Biochemist: The target is a putative bacterial endonuclease: MNFRCKIGEIDIIGKDKDTLVFYEVKYRSSDYMGSPKEAINTHKIHKICRVSDFYRLINKIDENTKIRFDVISIKGEEIEWIKNAFEYI

The starting nanobody, numbered sequentially rather than by an antibody scheme, is: QVQLVESGGGLVQAGDSLTLSCAASGRIDDTYIMGWFRQHPGKEREFVASILWANGNTYYADSVKGRFTISRDDVKNMVYLQMNSLKPEDTAVYYCAALELRPGRLSWSDLGYWGQGTQVTVSS

Here is the predicted structure of the unmutated complex.
Amino acid sequence: MNFRCKIGEIDIIGKDKDTLVFYEVKYRSSDYMGSPKEAINTHKIHKICRVSDFYRLINKIDENTKIRFDVISIKGEEIEWIKNAFEYI
Amino acid sequence: QVQLVESGGGLVQAGDSLTLSCAASGRIDDTYIMGWFRQHPGKEREFVASILWANGNTYYADSVKGRFTISRDDVKNMVYLQMNSLKPEDTAVYYCAALELRPGRLSWSDLGYWGQGTQVTVSS
Repeated sequence: MNFRCKIGEIDIIGKDKDTLVFYEVKYRSSDYMGSPKEAINTHKIHKICRVSDFYRLINKIDENTKIRFDVISIKGEEIEWIKNAFEYI
Repeated sequence: QVQLVESGGGLVQAGDSLTLSCAASGRIDDTYIMGWFRQHPGKEREFVASILWANGNTYYADSVKGRFTISRDDVKNMVYLQMNSLKPEDTAVYYCAALELRPGRLSWSDLGYWGQGTQVTVSS
């Protein structure tokens, strides 16, 4: 079941079976010359993790619930969905 | 399992506005990205705009940024393209497309559902 919401730096929050998934969506212009696989910088990862902590606290998510962080990279014709793009830190 | 029907094309004057509509049959859910492409005579199809169904985020080709707006109505399963300040260079067949997102690399041309297209002609 997927949710459509935005909480701080997290674009989408959803569930994949037993796992709560936090999605980051990255848009790049068609003339962007950087790698589509470029990892999200550590500062952004920390922000996403703290927002995920807040979401879980407010919604009283069971501490045993598995969580995962995914990235969807969108650049014109090319789209890449990366499961487990980074670990909780 | 997704069928797309475009409408709203026609002949207009440079500077005019026009709204294209795309009706989707079948279920569009949060796993989809929807888009508009266009094909100029004798050229390859090119990206115009996209909208992520889950959160409504949009992306535009540089040539239309600031003039075109993509939007959706998820109750009616509709996607729209509002085209303002039309130029003769915007003359093309416009296609609605839908792509179901899945892990890995995806391309609209390989995996997308496509409508039959609607002609937009902008005279000077």

Structural biologist: All structures and binding effects here are predictions from modelled interfaces, not measurements.

Biochemist: What does L101→I do in the binder's CDR3?

Structural biologist: It is predicted to destabilize the complex. Leucine rests against target I79 and W81, while the variant has no reliable pose. Branching nearer the backbone may fit poorly here.

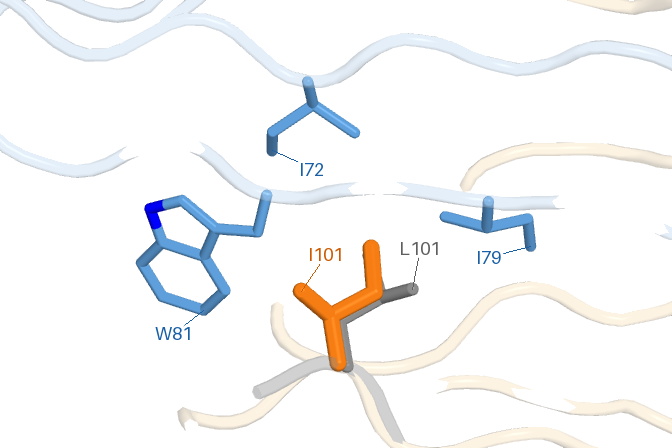
L101→I overlaid on the earlier pose, with the old side chain gray, the new one orange, and target I72, I79 and W81 blue. Only one of the repeated predictions is pictured each time, with dashes for its possible hydrogen bonds; the text follows the consensus of the predictions, so the two can differ.

Biochemist: And T31→S in CDR1?

Structural biologist: It scores level with the start. Threonine has no steady target contact, and serine only grazes target M1.

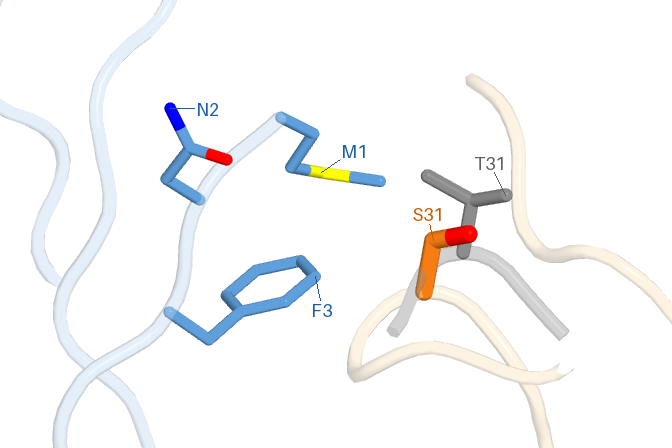
T31→S near target M1, N2 and F3.

Biochemist: What about R102→E with L106→F in CDR3?

Structural biologist: A weaker binder is expected. Arginine brushes target W81, while leucine lies against target I79 and shares a backbone hydrogen bond with it. The variant cannot be placed confidently, and neither replacement can be blamed alone.

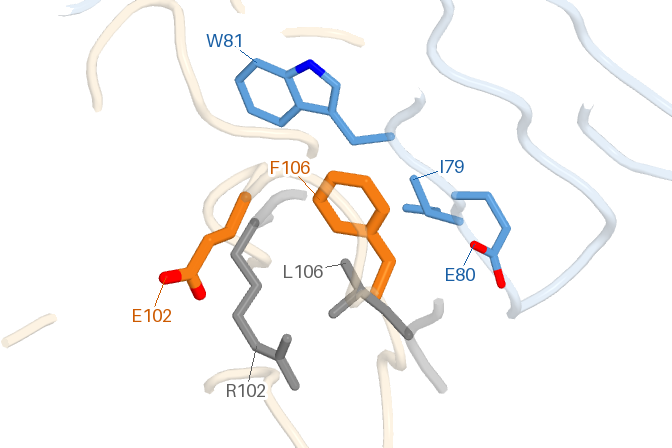
R102→E and L106→F with target I79, E80 and W81.

Biochemist: How does I33→L in CDR1 fare with N57→Y in CDR2?

Structural biologist: The pair scores below the start. Isoleucine touches target I74 and I79, and asparagine meets target Y27, bonding through its backbone. Without a dependable new pose, their contacts' fate is unclear.

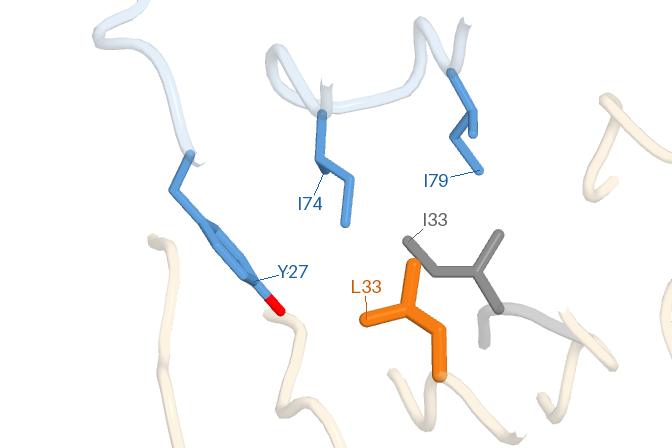
I33→L with target Y27, I74 and I79.

Biochemist: What happens with G104→Y in CDR3?

Structural biologist: The complex is predicted to be less stable. Glycine forms a backbone hydrogen bond with target W81, and the tyrosine variant finds no convincing pose.

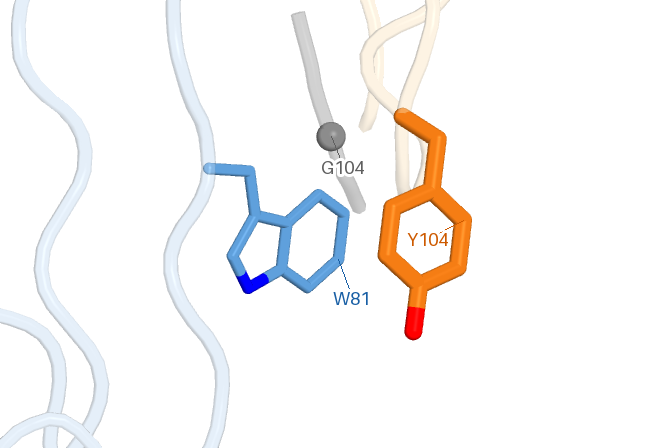
G104→Y overlaid on the earlier pose beside target W81.

Biochemist: And G104→F?

Structural biologist: It also scores below the start. Again no reliable pose preserves the bond to target W81, so tyrosine's hydroxyl is probably not the issue.

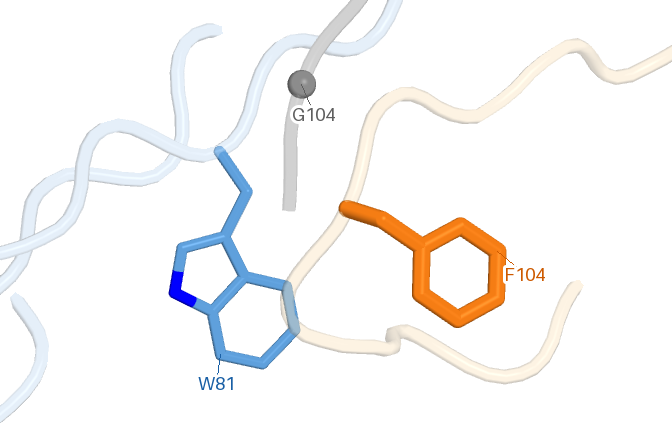
G104→F beside target W81.

Biochemist: What does A54→S do in CDR2?

Structural biologist: It is expected to weaken binding. Alanine sits against target I12, where a hydroxyl may be unwelcome, though the variant's placement is too uncertain to tell.

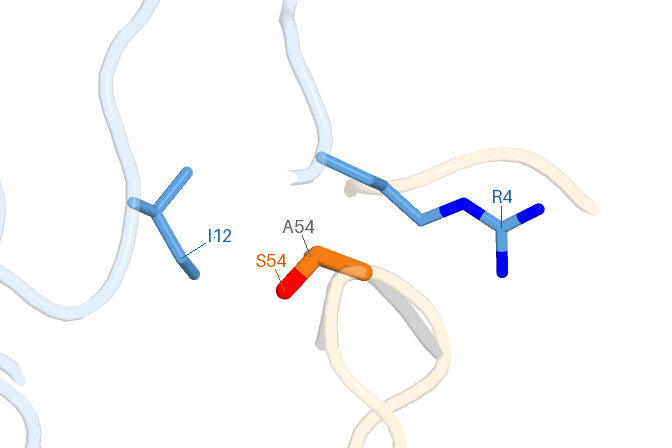
A54→S overlaid on the earlier pose near target R4 and I12.

Biochemist: How about G104→V in CDR3?

Structural biologist: Valine is predicted to destabilize the complex. Like the aromatics, it leaves the pose unresolved. Pairing with target W81 may require glycine's small size or backbone freedom.

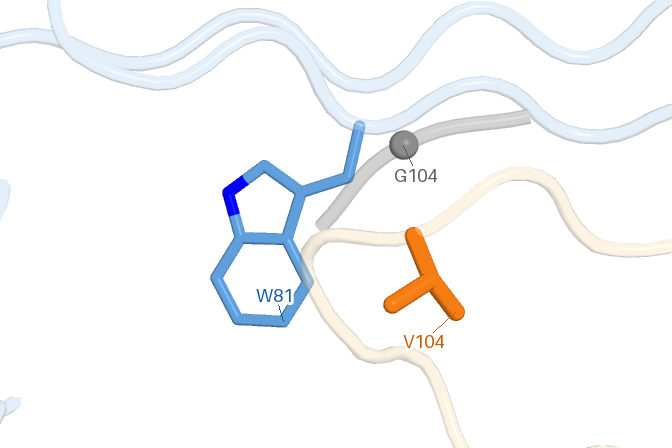
G104→V beside target W81.

Biochemist: What about Y32→W in CDR1 with L106→Q in CDR3?

Structural biologist: This variant scores above the start and becomes the running best. Neither aromatic at 32 steadily contacts the target, and glutamine keeps leucine's backbone bond and packing with target I79. Target I74 now meets binder Y59 instead of I33. Neither replacement can be credited separately.

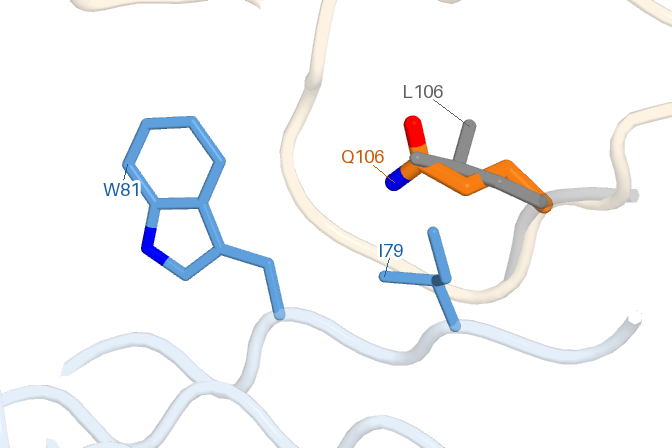
L106→Q with target I79 and W81.

Biochemist: On that background, what does L101→F do in CDR3?

Structural biologist: Predicted stability is about unchanged. Leucine touches target I79, while the ring also reaches I72, I74 and W81. Binder D30, N55 and L99 gain contacts, but I33, N55 and Y59 lose packing, so the changes may cancel.

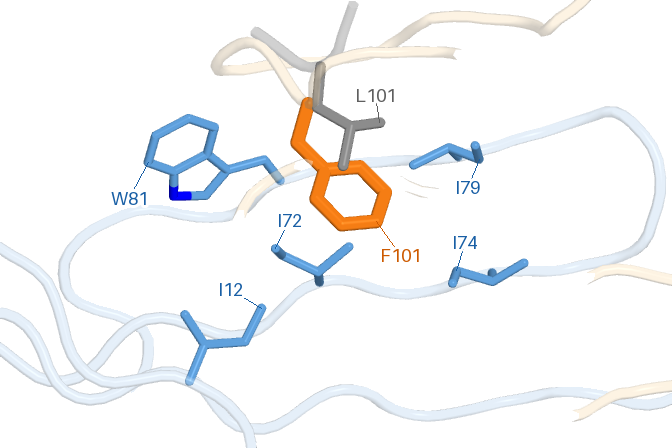
L101→F with target I12, I72, I74, I79 and W81.

Biochemist: And D30→E in CDR1 with Y59→V in CDR2?

Structural biologist: They score far below the running best. Aspartate has no steady contact, whereas tyrosine lies against target Y27 and I74. Losing the ring is a plausible cause, but the replacements come together and yield no trustworthy pose.

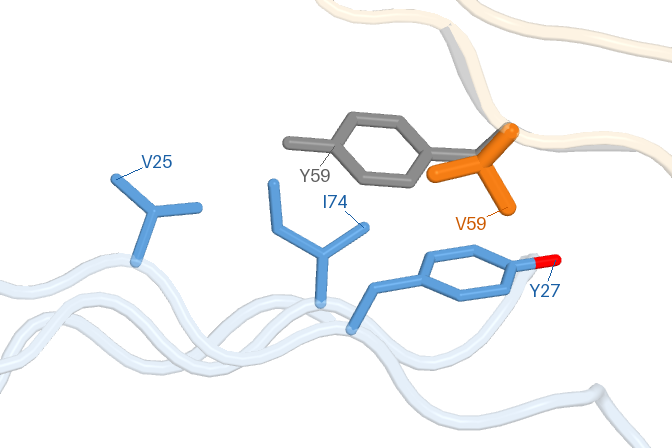
Y59→V overlaid on the earlier pose near target V25, Y27 and I74.

Biochemist: What comes of T31→V in CDR1 with L99→I in CDR3?

Structural biologist: The variant is expected to be a weaker binder. Position 31 still lacks a steady partner, while 99 goes from grazing target I79 to resting on it. Binder N55 and Y59 gain hydrogen bonds but lose packing against target I12 and I74, respectively, and binder I33 shifts from target I79 to I74. The lost packing may outweigh the gains.

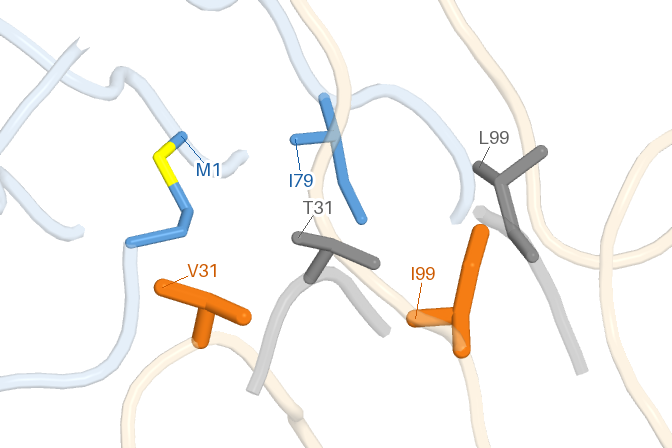
T31→V and L99→I with target M1 and I79.

Biochemist: And N55→R in CDR2?

Structural biologist: It is predicted to destabilize the complex. Asparagine nestles against target I12. The long, charged arginine may not fit, although there is no reliable pose to show this.

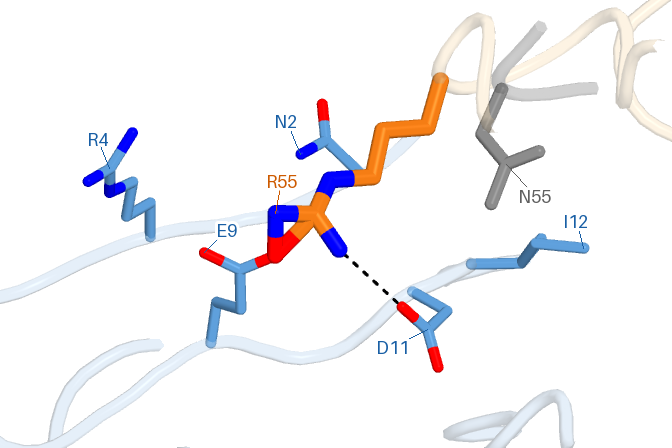
N55→R near target R4, E9, D11 and I12.

Biochemist: What about R102→T with S107→T in CDR3?

Structural biologist: They roughly tie with the running best, which stays. Position 102 still skims target W81 and 107 still touches target E77, though binder Q106 loses its packing against target I79.

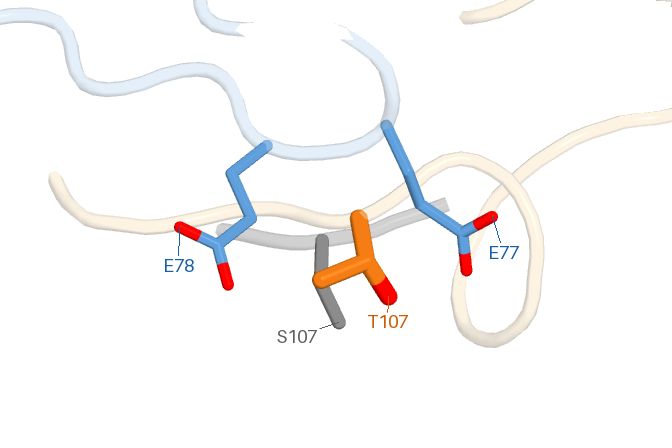
S107→T with target E77 and E78.

Biochemist: What does E100→R do in CDR3?

Structural biologist: It is predicted to stabilize the complex and is carried forward. Neither residue steadily touches the target, so contacts don't explain it. The charge reversal might suit the target's acidic E77, E78 and E80 from a distance.

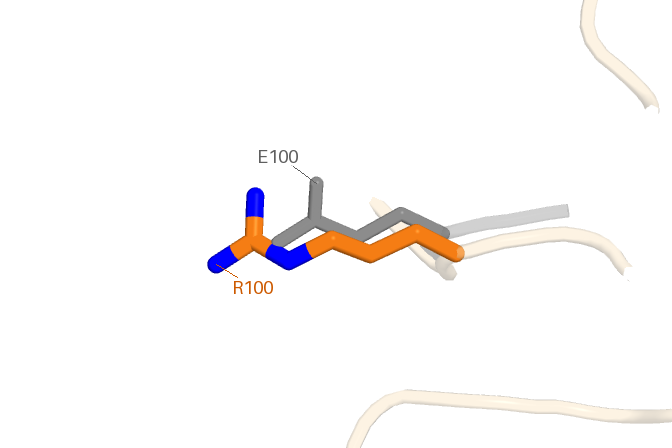
E100→R, with no target residue close enough to draw.

Biochemist: How does Y59→I fare in CDR2?

Structural biologist: A much weaker binder is expected. Tyrosine here touches target V25, Y27 and I74, and isoleucine misses V25. Binder Y60 also loses its backbone bond to target Y27, although binder W108 gains one to the backbone of target G76. The ring probably fills this patch better than a short, branched side chain, which also fits the valine variant.

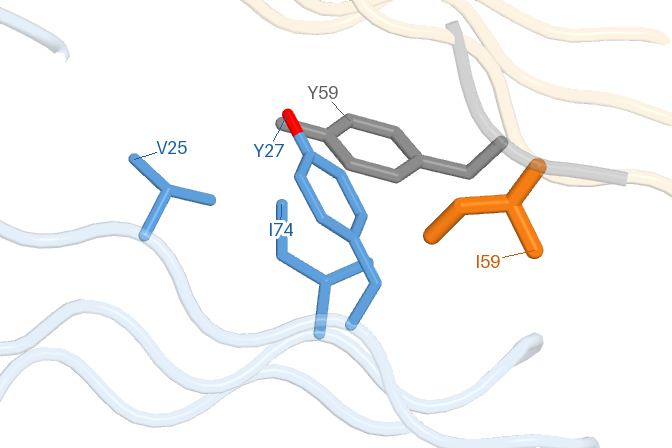
Y59→I with target V25, Y27 and I74.

Biochemist: And W108→F in CDR3?

Structural biologist: It scores above the running best and takes its place. Phenylalanine retains tryptophan's packing and backbone pairing with target E77 and adds another hydrogen bond to it from the backbone. Binder S107 also reaches target E78. The smaller ring may let the loop settle closer.

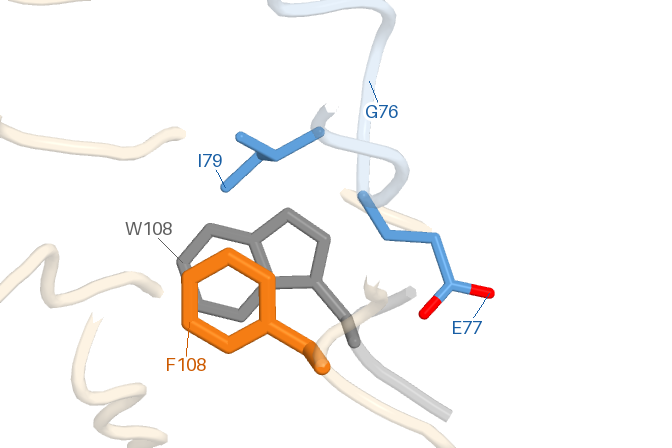
W108→F with target G76, E77 and I79.

Biochemist: What about M34→L in CDR1?

Structural biologist: Predicted binding hardly changes, and methionine stays. Neither side chain has a steady target contact.

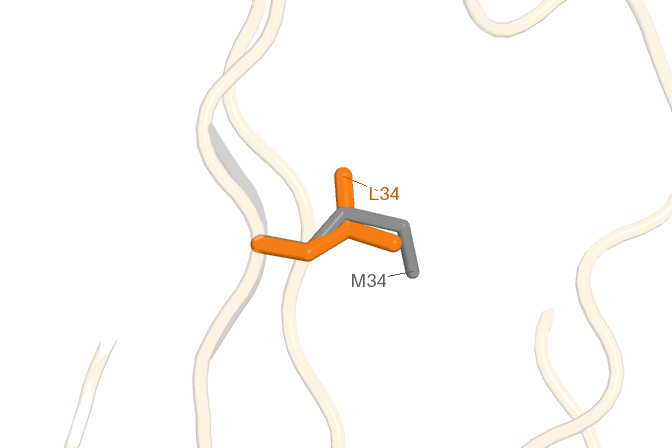
M34→L, with no target residue close enough to draw.

Biochemist: Which design is best overall?

Structural biologist: The one carrying Y32→W, E100→R, L106→Q and W108→F. It scores far above the start, with moderate confidence in its modelled interface: QVQLVESGGGLVQAGDSLTLSCAASGRIDDTWIMGWFRQHPGKEREFVASILWANGNTYYADSVKGRFTISRDDVKNMVYLQMNSLKPEDTAVYYCAALRLRPGRQSFSDLGYWGQGTQVTVSS

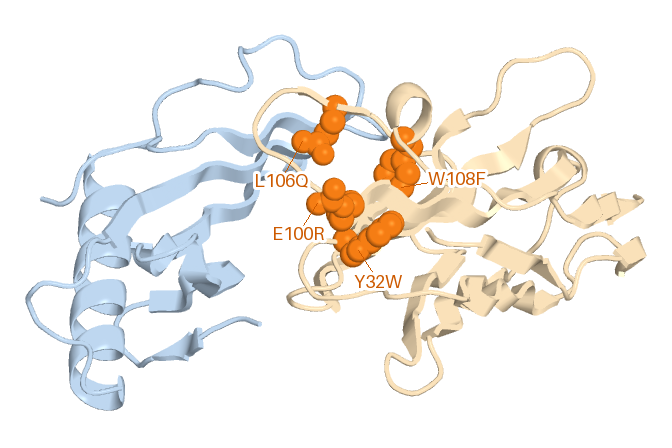
The final complex, with the target pale blue, the binder pale orange and the changed side chains as orange spheres.

Biochemist: So what does this target want from a binder?

Structural biologist: The predictions favor a CDR3 whose backbone at 104, 106 and 108 pairs with target W81, I79 and E77. They prefer glycine at 104 and phenylalanine over tryptophan at 108. Leucine or phenylalanine at 101 covers the hydrophobic patch around target I79, and binder R105, never varied, forms a salt bridge with target E80.

In CDR2, they favor tyrosine at 59 against target Y27 and I74, and compact alanine and asparagine at 54 and 55 against target I12. Binder R100 helps without steady contact, while W32 and Q106 are supported only as a pair.

They argue against aromatics or valine at binder 104, short branched residues at 59, isoleucine at 101, serine at 54 and arginine at 55. New contacts seem to offer little when they cost existing packing.